# Antibody substitutions at the surface of a Treponema hemerythrin-related protein

The target is a hemerythrin-related protein from Treponema.

Target sequence: MDDFVSWDASYDLGIEYVDKQHRRLVELINELYHACLGEKGELEEKFKHVMKELVEYVMIHFKDEEKIMEEINYPNIKEHKQHHENFVKKILQSVNDYRNGKQFVPNTFVRFLRDWLFNHILISDKEWAKFYFANKK

Starting antibody Fv: VH: QVQLVQSGAEVKKPGASVKVSCKASGYDFTGFLINWMRQAPGQGLEWMGWIIPYYSITKYADKFQGRVTFTLDTSISTAYMELSRLRSDDTAVYYCARSVVLSLYSEYWGQGTLVTVSS VL: DVVMTQSPLSLPVTLGQPASISCRSSQSLDDYLFGTDLHWYLQKPGQSPQLLIYKVSNRASGVPDRFSGSGSGTDFTLKISRVEAEDVGVYYCMQDLYIPATFGQGTKLEIK

This is the structural model for those sequences.
Amino acid sequence: MDDFVSWDASYDLGIEYVDKQHRRLVELINELYHACLGEKGELEEKFKHVMKELVEYVMIHFKDEEKIMEEINYPNIKEHKQHHENFVKKILQSVNDYRNGKQFVPNTFVRFLRDWLFNHILISDKEWAKFYFANKK
Amino acid sequence: QVQLVQSGAEVKKPGASVKVSCKASGYDFTGFLINWMRQAPGQGLEWMGWIIPYYSITKYADKFQGRVTFTLDTSISTAYMELSRLRSDDTAVYYCARSVVLSLYSEYWGQGTLVTVSS
Amino acid sequence: DVVMTQSPLSLPVTLGQPASISCRSSQSLDDYLFGTDLHWYLQKPGQSPQLLIYKVSNRASGVPDRFSGSGSGTDFTLKISRVEAEDVGVYYCMQDLYIPATFGQGTKLEIK
């Protein structure tokens, strides 16, 4: 299968534990994308399963990042936590909007996840990672 | 052994508020939703809303919007439900229950907290 | 809100005999993205509700195989192949496809 998102070395922060989690998030986004390409009956259970797994893993990942930022006293942690929370809210709002009869286009949603993750890793996570290495105990 | 242990029964006067606690153990508190339901005496169950423990993201049933507040203390794995401006028809057993994200059904329920509202 | 209607509301059953409970929703609970989100609970006397069946036909952990669920659209059924004394209580169907989540009014199962 063609990957929707391919891992690139520029995504690595240099913190192996976090880099592994980022790779897993990319894998889950690709799985979700491919679930959107399946037949409608298969889509039903596969999409829900992958979406549940993605949301659960995103929350684990954000918790782990925020713990690291707390340990190093990252000065912009409050803003970073807000970005994490807004992403979770957006995901939940999109699902709730669908259930309330509003338009929900799975492909558009998956592209939103991809774009958010790229921007988050390449900009926001790079900033706290830079601080991490400068202040590593 | 996932457990949800709720605070004890309360008696309140109309117009007061009540705060019910729900202490979770046996799992990662921040990885699951906490749903709140209630059951009036001799009646069925009514969903009040949910909270996601880590970010305190909430959804309230419209019926309770403006009167109910869900809060958390993640340091002690505890969720709270506060219901204000109590009326006699708020007399019920209040339940917390754990659900996975995107689902509201649950295998794990608290033991229930009876709140009696009487003049 | 989605109205969940159960029948019968009272179900006296002889030990060892089968029992069947119907649940009807005011809207279809089938969804091509989220599946069929109809669930069953048992509330035994003096206890919290316990999950029996989730997503129409999946038994929750520890639930005996004498319990089964079926249905689609707006019509769902819970069956107990052989009623035992421990099955006494009130059975609720519940949907969580639409917000707010809603429950049926309950079916009280009693031993004759």
């Amino acid at each position: 299968m063609d990957d929707f998102v391919s891992w690139d070395a520029s995504y690595d922060l240099g913190i192996e534990y976090v880099d592994k989690q980022h790779r897993r998030l990319v894998e889950l986004i690709n799985e979700l994308y491919h679930a959107c390409l399946g037949e409608k009956g298969e889509l039903e259970e596969k999409f829900k399963h992958v979406m549940k797994e993605l949301v659960e893993y995103v929350m684990i990942h954000f918790k782990d990042e925020e713990k690291i930022m707390e340990e190093i006293n990252y000065p912009n942690i409050k803003e970073h936590k807000q970005h994490h929370e807004n992403f979770v809210k957006k995901i939940l709002q999109s699902v709730n909007d669908y259930r309330n009869g509003k338009q929900f286009v799975p492909n558009t949603f998956v592209r939103f996840l991809r774009d958010w993750l790229f921007n988050h890793i390449l900009i926001s996570d790079k900033e706290w990672a830079k601080f991490y290495f400068a202040n590593k105990k | 052994q996932v457990q949800l242990v709720q605070s004890g029964a309360e008696v309140k006067k109309p117009g007061a508020s009540v705060k019910v606690s729900c202490k979770a153990s046996g799992y990662d508190f921040t990885g699951f939703l906490i749903n709140w339901m209630r059951q009036a005496p001799g009646q069925g169950l009514e969903w009040m809303g949910w909270i996601i423990p880590y970010y305190s993201i909430t959804k309230y049933a419209d019926k309770f919007q403006g009167r109910v507040t869900f809060t958390l203390d993640t340091s002690i794995s505890t969720a709270y439900m506060e219901l204000s401006r109590l009326r006699s028809d708020d007399t019920a057993v209040y339940y917390c229950a754990r659900s996975v994200v995107l689902s509201l059904y649950s295998e794990y329920w608290g033991q229930g907290t009876l709140v009696t509202v009487s003049s | 809100d989605v109205v969940m209607t159960q029948s019968p509301l009272s179900l006296p059953v002889t030990l060892g005999q089968p029992a069947s409970i119907s649940c009807r929703s005011s809207q279809s609970l089938d969804d091509y993205l989220f599946g069929t989100d109809l669930h069953w609970y048992l509330q035994k006397p003096g206890q919290s509700p316990q999950l029996l069946i989730y997503k129409v036909s999946n038994r929750a952990s520890g639930v005996p195989d004498r319990f089964s669920g079926s249905g689609s659209g707006t019509d769902f059924t819970l069956k107990i192949s052989r009623v035992e004394a421990e099955d006494v209580g009130v059975y609720y169907c519940m949907q969580d496809l639409y917000i707010p989540a809603t429950f049926g009014q309950g079916t009280k199962l009693e031993i004759k």

All the structures and effects on binding described here come from computational prediction, and none from laboratory measurement.

## CDR-H3 and the target's lysines

The first variant carries HC S103→D (HC and LC mark the antibody's heavy and light chains, each numbered sequentially). The serine only grazes target K48. With aspartate installed, the antibody is predicted to be a better binder, and this becomes the working design.

The new carboxylate forms salt bridges with target K48 and K52, which lie a helical turn apart. That charge pairing probably explains the gain, even though LC K55 now sits near the like charge of target K52.

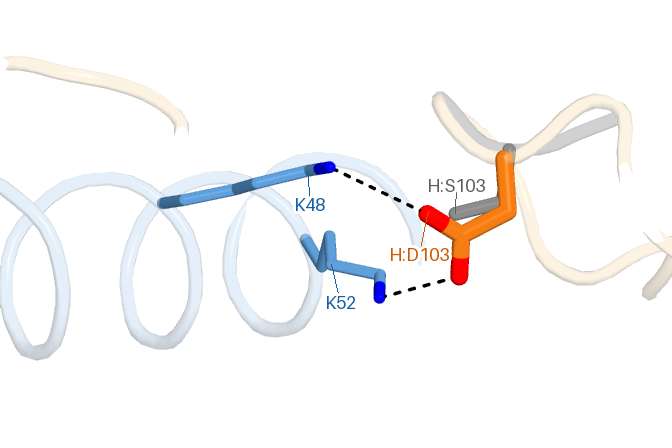
HC S103→D beside target K48 and K52, with the old side chain in gray, the new one in orange and target residues in blue. The close-ups each come from a single predicted structure, whose polar contacts are dashed; only those that persist from model to model count as bonds in the text.

## The light-chain loops around target Y98 and R99

LC F34→E replaces a CDR-L1 phenylalanine that rests against target K48, V95 and Y98. The predicted affinity falls far below that of the working design. The complex cannot be modelled with confidence, so there are no new contacts to read. A nearby lysine might seem to invite an acid, but the ring occupies a largely nonpolar patch, where burying a carboxylate is likely to be costly.

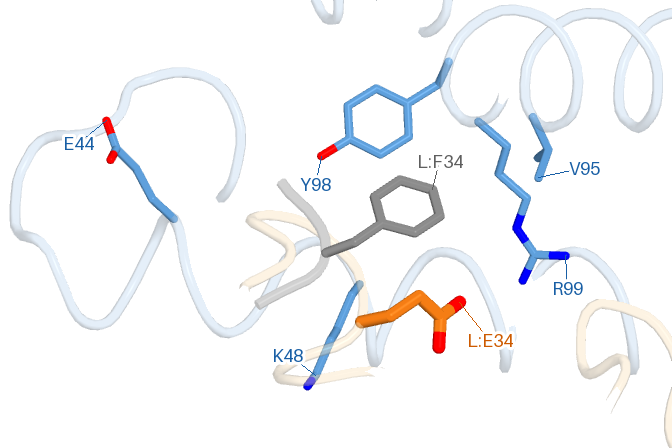
LC F34→E with target E44, K48, V95, Y98 and R99.

In the same loop, LC D31→Y changes an aspartate that lies against target Y98 and hydrogen-bonds to it. With tyrosine here, modelled binding weakens sharply. Again no reliable placement emerges. The short polar side chain may be needed for its hydrogen bond, or the ring may be too bulky for this spot.

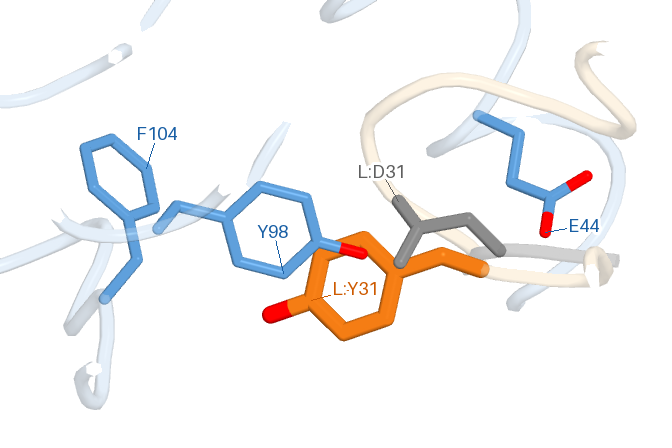
LC D31→Y with target E44, Y98 and F104.

LC F34→Y adds a hydroxyl to the ring that meets target K48, V95 and Y98. Should this substitution be made, recognition of the target is expected to deteriorate greatly, so phenylalanine stays. The prediction offers no trustworthy arrangement of the complex, and contacts cannot explain why so small a change costs so much in this background.

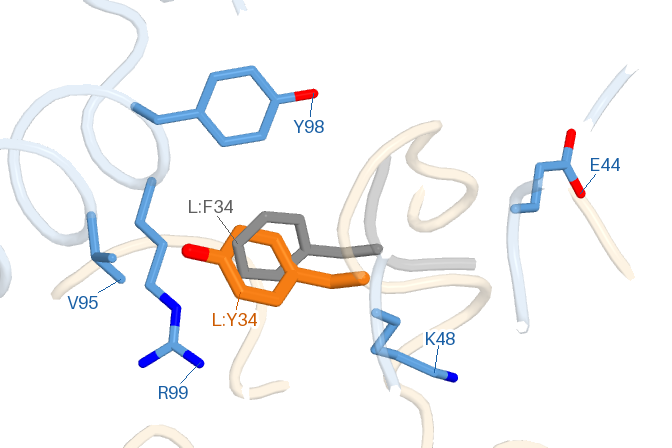
LC F34→Y with target E44, K48, V95, Y98 and R99.

Over in CDR-L3, LC L97→T swaps out a leucine that just brushes target R99. For this antibody, the substitution helps predicted binding, and it joins HC D103 in the working design.

Threonine makes the same glancing contact, so the interface shows no clear cause. A smaller, more polar residue might suit the local solvent exposure or the shape of the loop, but that is conjecture.

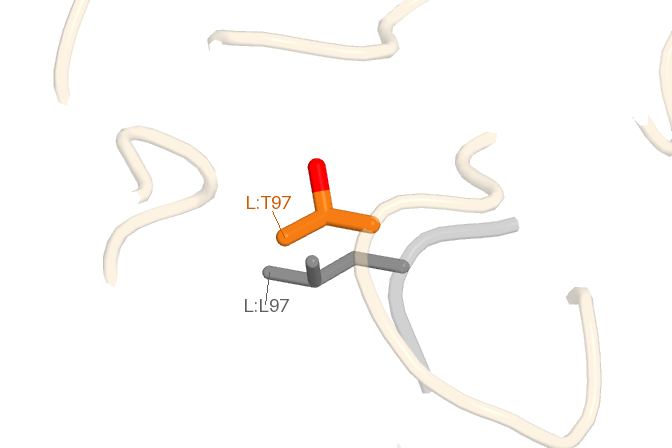
LC L97→T, with no target residue near enough to be drawn.

## CDR-H3 and CDR-L1 along the helix from target E44 to V55

HC V101→E alters a CDR-H3 valine that sits against target V55. Computed engagement of the target is greatly reduced relative to the working design, and the valine is retained. No dependable model of the complex results. Glutamate presumably spoils a small hydrophobic contact, and it may also be repelled by neighbouring target E56.

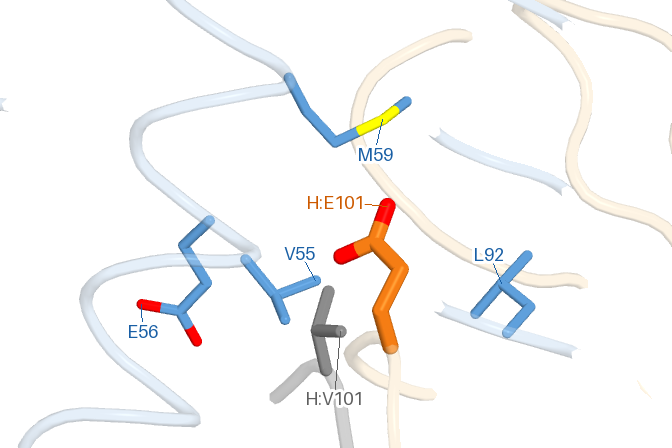
HC V101→E with target V55, E56, M59 and L92.

LC G35→H puts a side chain on a CDR-L1 glycine that makes only slight contact with target E44. With histidine installed, the antibody is predicted to be a far poorer binder.

The imidazole merely skims target E45 and K48, while contacts shift well beyond it. HC I57 picks up target E85, HC L102 trades target M51 for V55, and LC Y32 gains a backbone hydrogen bond to target Y98. Meanwhile HC I52 loses target L92, and HC V101 loses target V55. This suggests that the added bulk, or the loss of glycine's backbone freedom, seats the whole Fv less well.

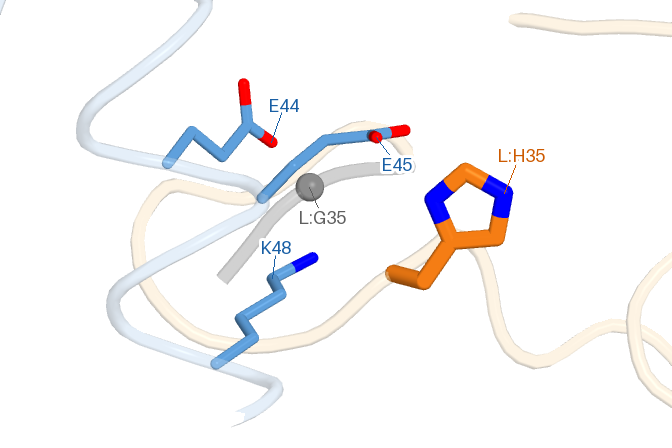
LC G35→H with target E44, E45 and K48.

LC F34→Y comes up again, now in a working design containing LC T97, where the phenylalanine contacts target F47, K48, V95 and Y98. The predicted affinity roughly equals that of the working design, which is left unchanged.

Tyrosine keeps the same partners, and LC D96 gains a salt bridge to target R99. The site can evidently accommodate the hydroxyl in this model. The two tyrosine variants differ only at LC 97, a warning that a substitution's predicted effect may not transfer between backgrounds.

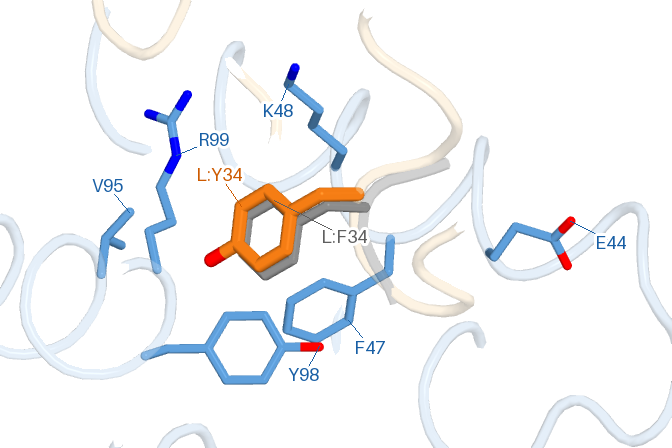
LC F34→Y with target E44, F47, K48, V95, Y98 and R99.

LC F34→V exchanges that same ring, lying among target F47, K48, V95 and Y98, for a small branched side chain. With valine, modelled binding weakens. It still touches target K48 and Y98 but falls short of F47 and V95. Hydrophobicity alone therefore seems insufficient without the reach to span the patch.

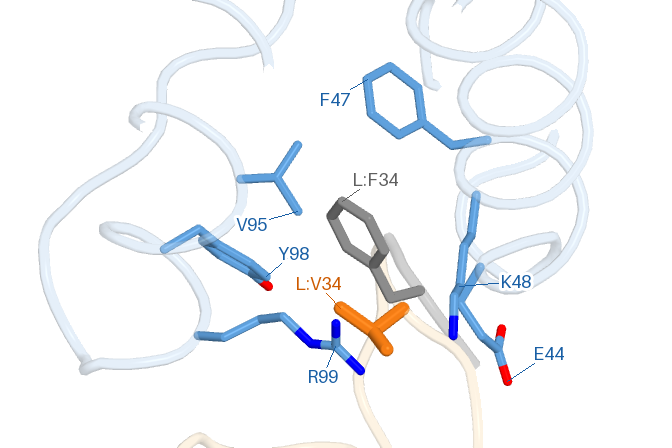
LC F34→V with target E44, F47, K48, V95, Y98 and R99.

LC F34→D places a short acid where the ring meets target F47, K48, V95 and Y98. Should it be made, recognition is expected to deteriorate, and the working design keeps phenylalanine.

Aspartate finds no lasting partner. Next door, LC L33 loses its hold on target F47, F104 and P106, although HC L102 gains target V55. The ring probably helps seat its neighbour as well as filling its own site. Both acids fare badly here, though their different backgrounds prevent a direct comparison.

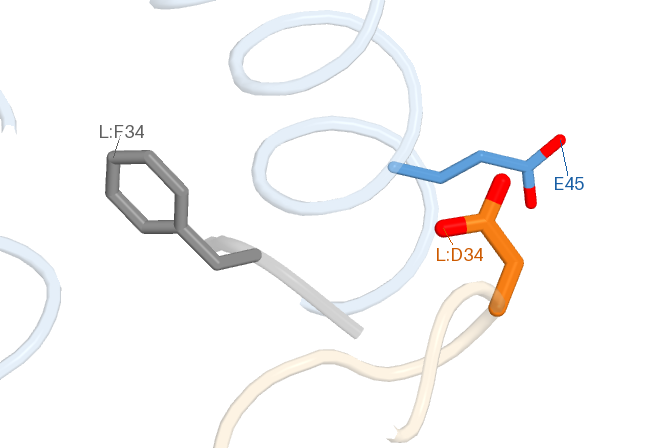
LC F34→D near target E45, with the old binder laid onto the new pose.

## The flanks of the interface in CDR-H2 and CDR-L1

HC Y54→F removes the hydroxyl from a CDR-H2 tyrosine that leans on target K63 and E66 and hydrogen-bonds to the latter. For this antibody, the substitution helps predicted binding, and it is carried forward with HC D103 and LC T97.

The ring now lies against target M59, F62 and K63, while elsewhere LC I99 loses contact with target N100. Without its hydroxyl, the ring appears free to settle on a more hydrophobic surface. A hydrogen bond that competes with water can be worth less than such burial.

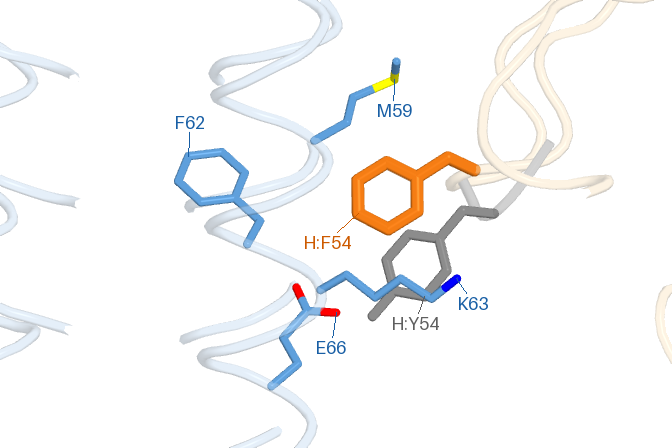
HC Y54→F with target M59, F62, K63 and E66.

On the other flank, LC L33→I changes a CDR-L1 leucine nestled among target L43, F47, Y98, F104 and P106. The computed affinity trails that of the working design by a wide margin, so leucine stays.

Isoleucine keeps these partners except for target L43, and LC I99 regains target N100. So modest a difference hardly accounts for the size of the loss. Branching next to the backbone may strain the loop or fit the pocket less snugly.

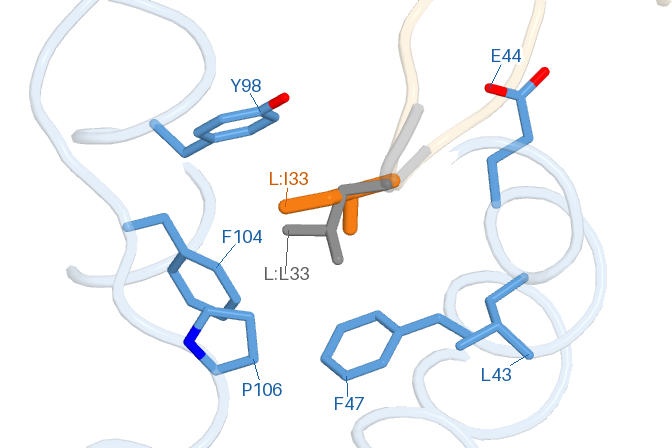
LC L33→I with target L43, E44, F47, Y98, F104 and P106.

HC F54→G strips away the CDR-H2 ring that covers target M59, F62 and K63. Predicted engagement is much reduced relative to the working design, and the substitution is dropped.

Glycine makes no persistent contact. HC Y55 loses both its hydrogen bond and its packing with target E66, and HC D103 loses its salt bridge to target K48, while LC F34 gains a backbone hydrogen bond to that lysine. An aromatic residue at HC 54 seems to brace the surrounding interface, which a flexible glycine cannot do.

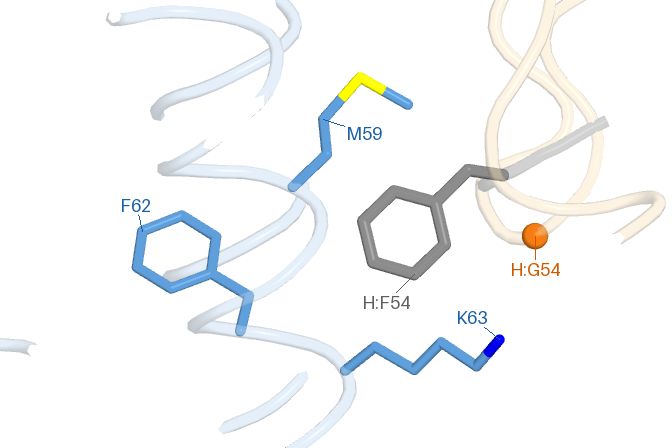
HC F54→G with target M59, F62 and K63.

HC I52→L moves the branch point of a CDR-H2 side chain that touches target L92. With leucine installed, the antibody is predicted to be a far better binder, and this variant becomes the working design.

Leucine contacts target M59 instead. HC K59 comes to rest on target N96, and HC F54 gives up target F62 and K63. The likely benefit is a better fit of the loop as a whole, although the contacts alone do not explain its size. Those particular HC F54 contacts are apparently dispensable in this arrangement.

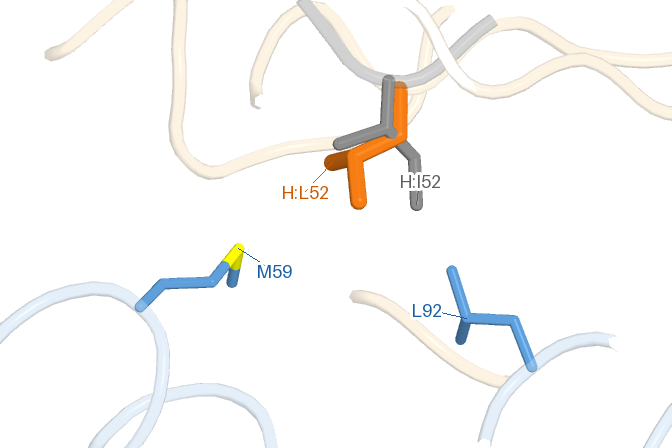
HC I52→L with target M59 and L92.

## CDR-L2 near target E45

LC K55→G removes a CDR-L2 lysine that forms a salt bridge with target E45 but also lies close to target K52. With glycine, modelled binding holds about steady, and the working design keeps its lysine. Glycine has no stable contact with the target. Losing an attraction and a repulsion together may cancel out, or neither may matter much.

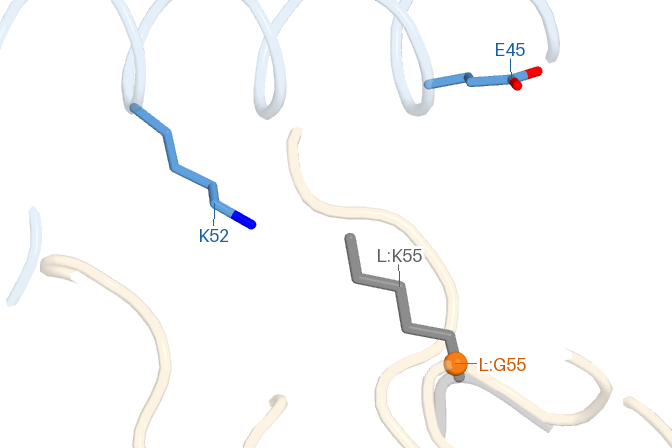
LC K55→G with target E45 and K52.

## The whole interface

The best design overall carries HC I52→L + HC Y54→F + HC S103→D + LC L97→T. It is predicted to bind far better than the starting antibody, and its interface is modelled with confidence.

Final antibody Fv: VH: QVQLVQSGAEVKKPGASVKVSCKASGYDFTGFLINWMRQAPGQGLEWMGWILPFYSITKYADKFQGRVTFTLDTSISTAYMELSRLRSDDTAVYYCARSVVLDLYSEYWGQGTLVTVSS VL: DVVMTQSPLSLPVTLGQPASISCRSSQSLDDYLFGTDLHWYLQKPGQSPQLLIYKVSNRASGVPDRFSGSGSGTDFTLKISRVEAEDVGVYYCMQDTYIPATFGQGTKLEIK

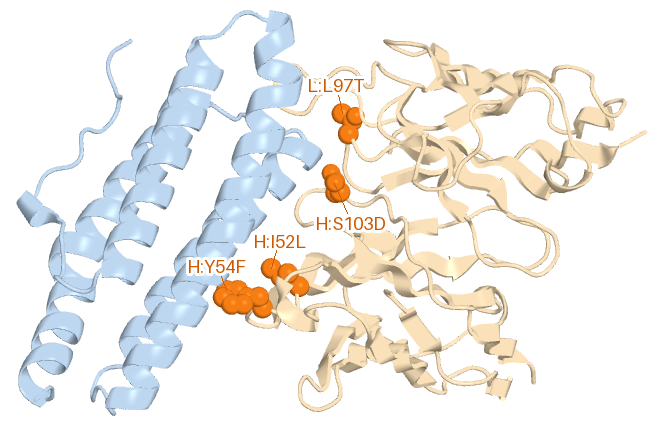
The whole final complex, with the target in pale blue, the binder in pale orange and the side chains that differ from the start as orange spheres.

The predictions favor closely fitted hydrophobic side chains along the target's helices, with acids placed to meet its lysines. In CDR-L1, that means leucine at LC 33 for the pocket around target F47, Y98 and F104, and an aromatic ring at LC 34 reaching target F47 and V95. Phenylalanine is the more dependable ring, since tyrosine is tolerated in only one of the backgrounds tried. Aspartate at LC 31 and glycine at LC 35 are preferred to the bulkier residues tested. In CDR-L3, threonine is favored over leucine at LC 97, for reasons the contacts do not reveal.

On the heavy chain, the models favor leucine at HC 52 and phenylalanine at HC 54, both against target M59. HC Y55 and HC I57, never varied, cover the helix around target V88. CDR-H3 supplies nonpolar contact through HC V101 and HC L102, while an aspartate at HC 103 pairs with target K48 and K52. HC D28 and LC D37, also unvaried, meet target K63 and K48 respectively, whereas the lysine at LC 55 appears optional.

The predictions argue against acids at the nonpolar positions LC 34 and HC 101, against small residues in place of the rings at LC 34 and HC 54, and against added bulk at LC 31 or LC 35. Nor do they treat leucine and isoleucine as interchangeable: at both LC 33 and HC 52, they strongly favor leucine.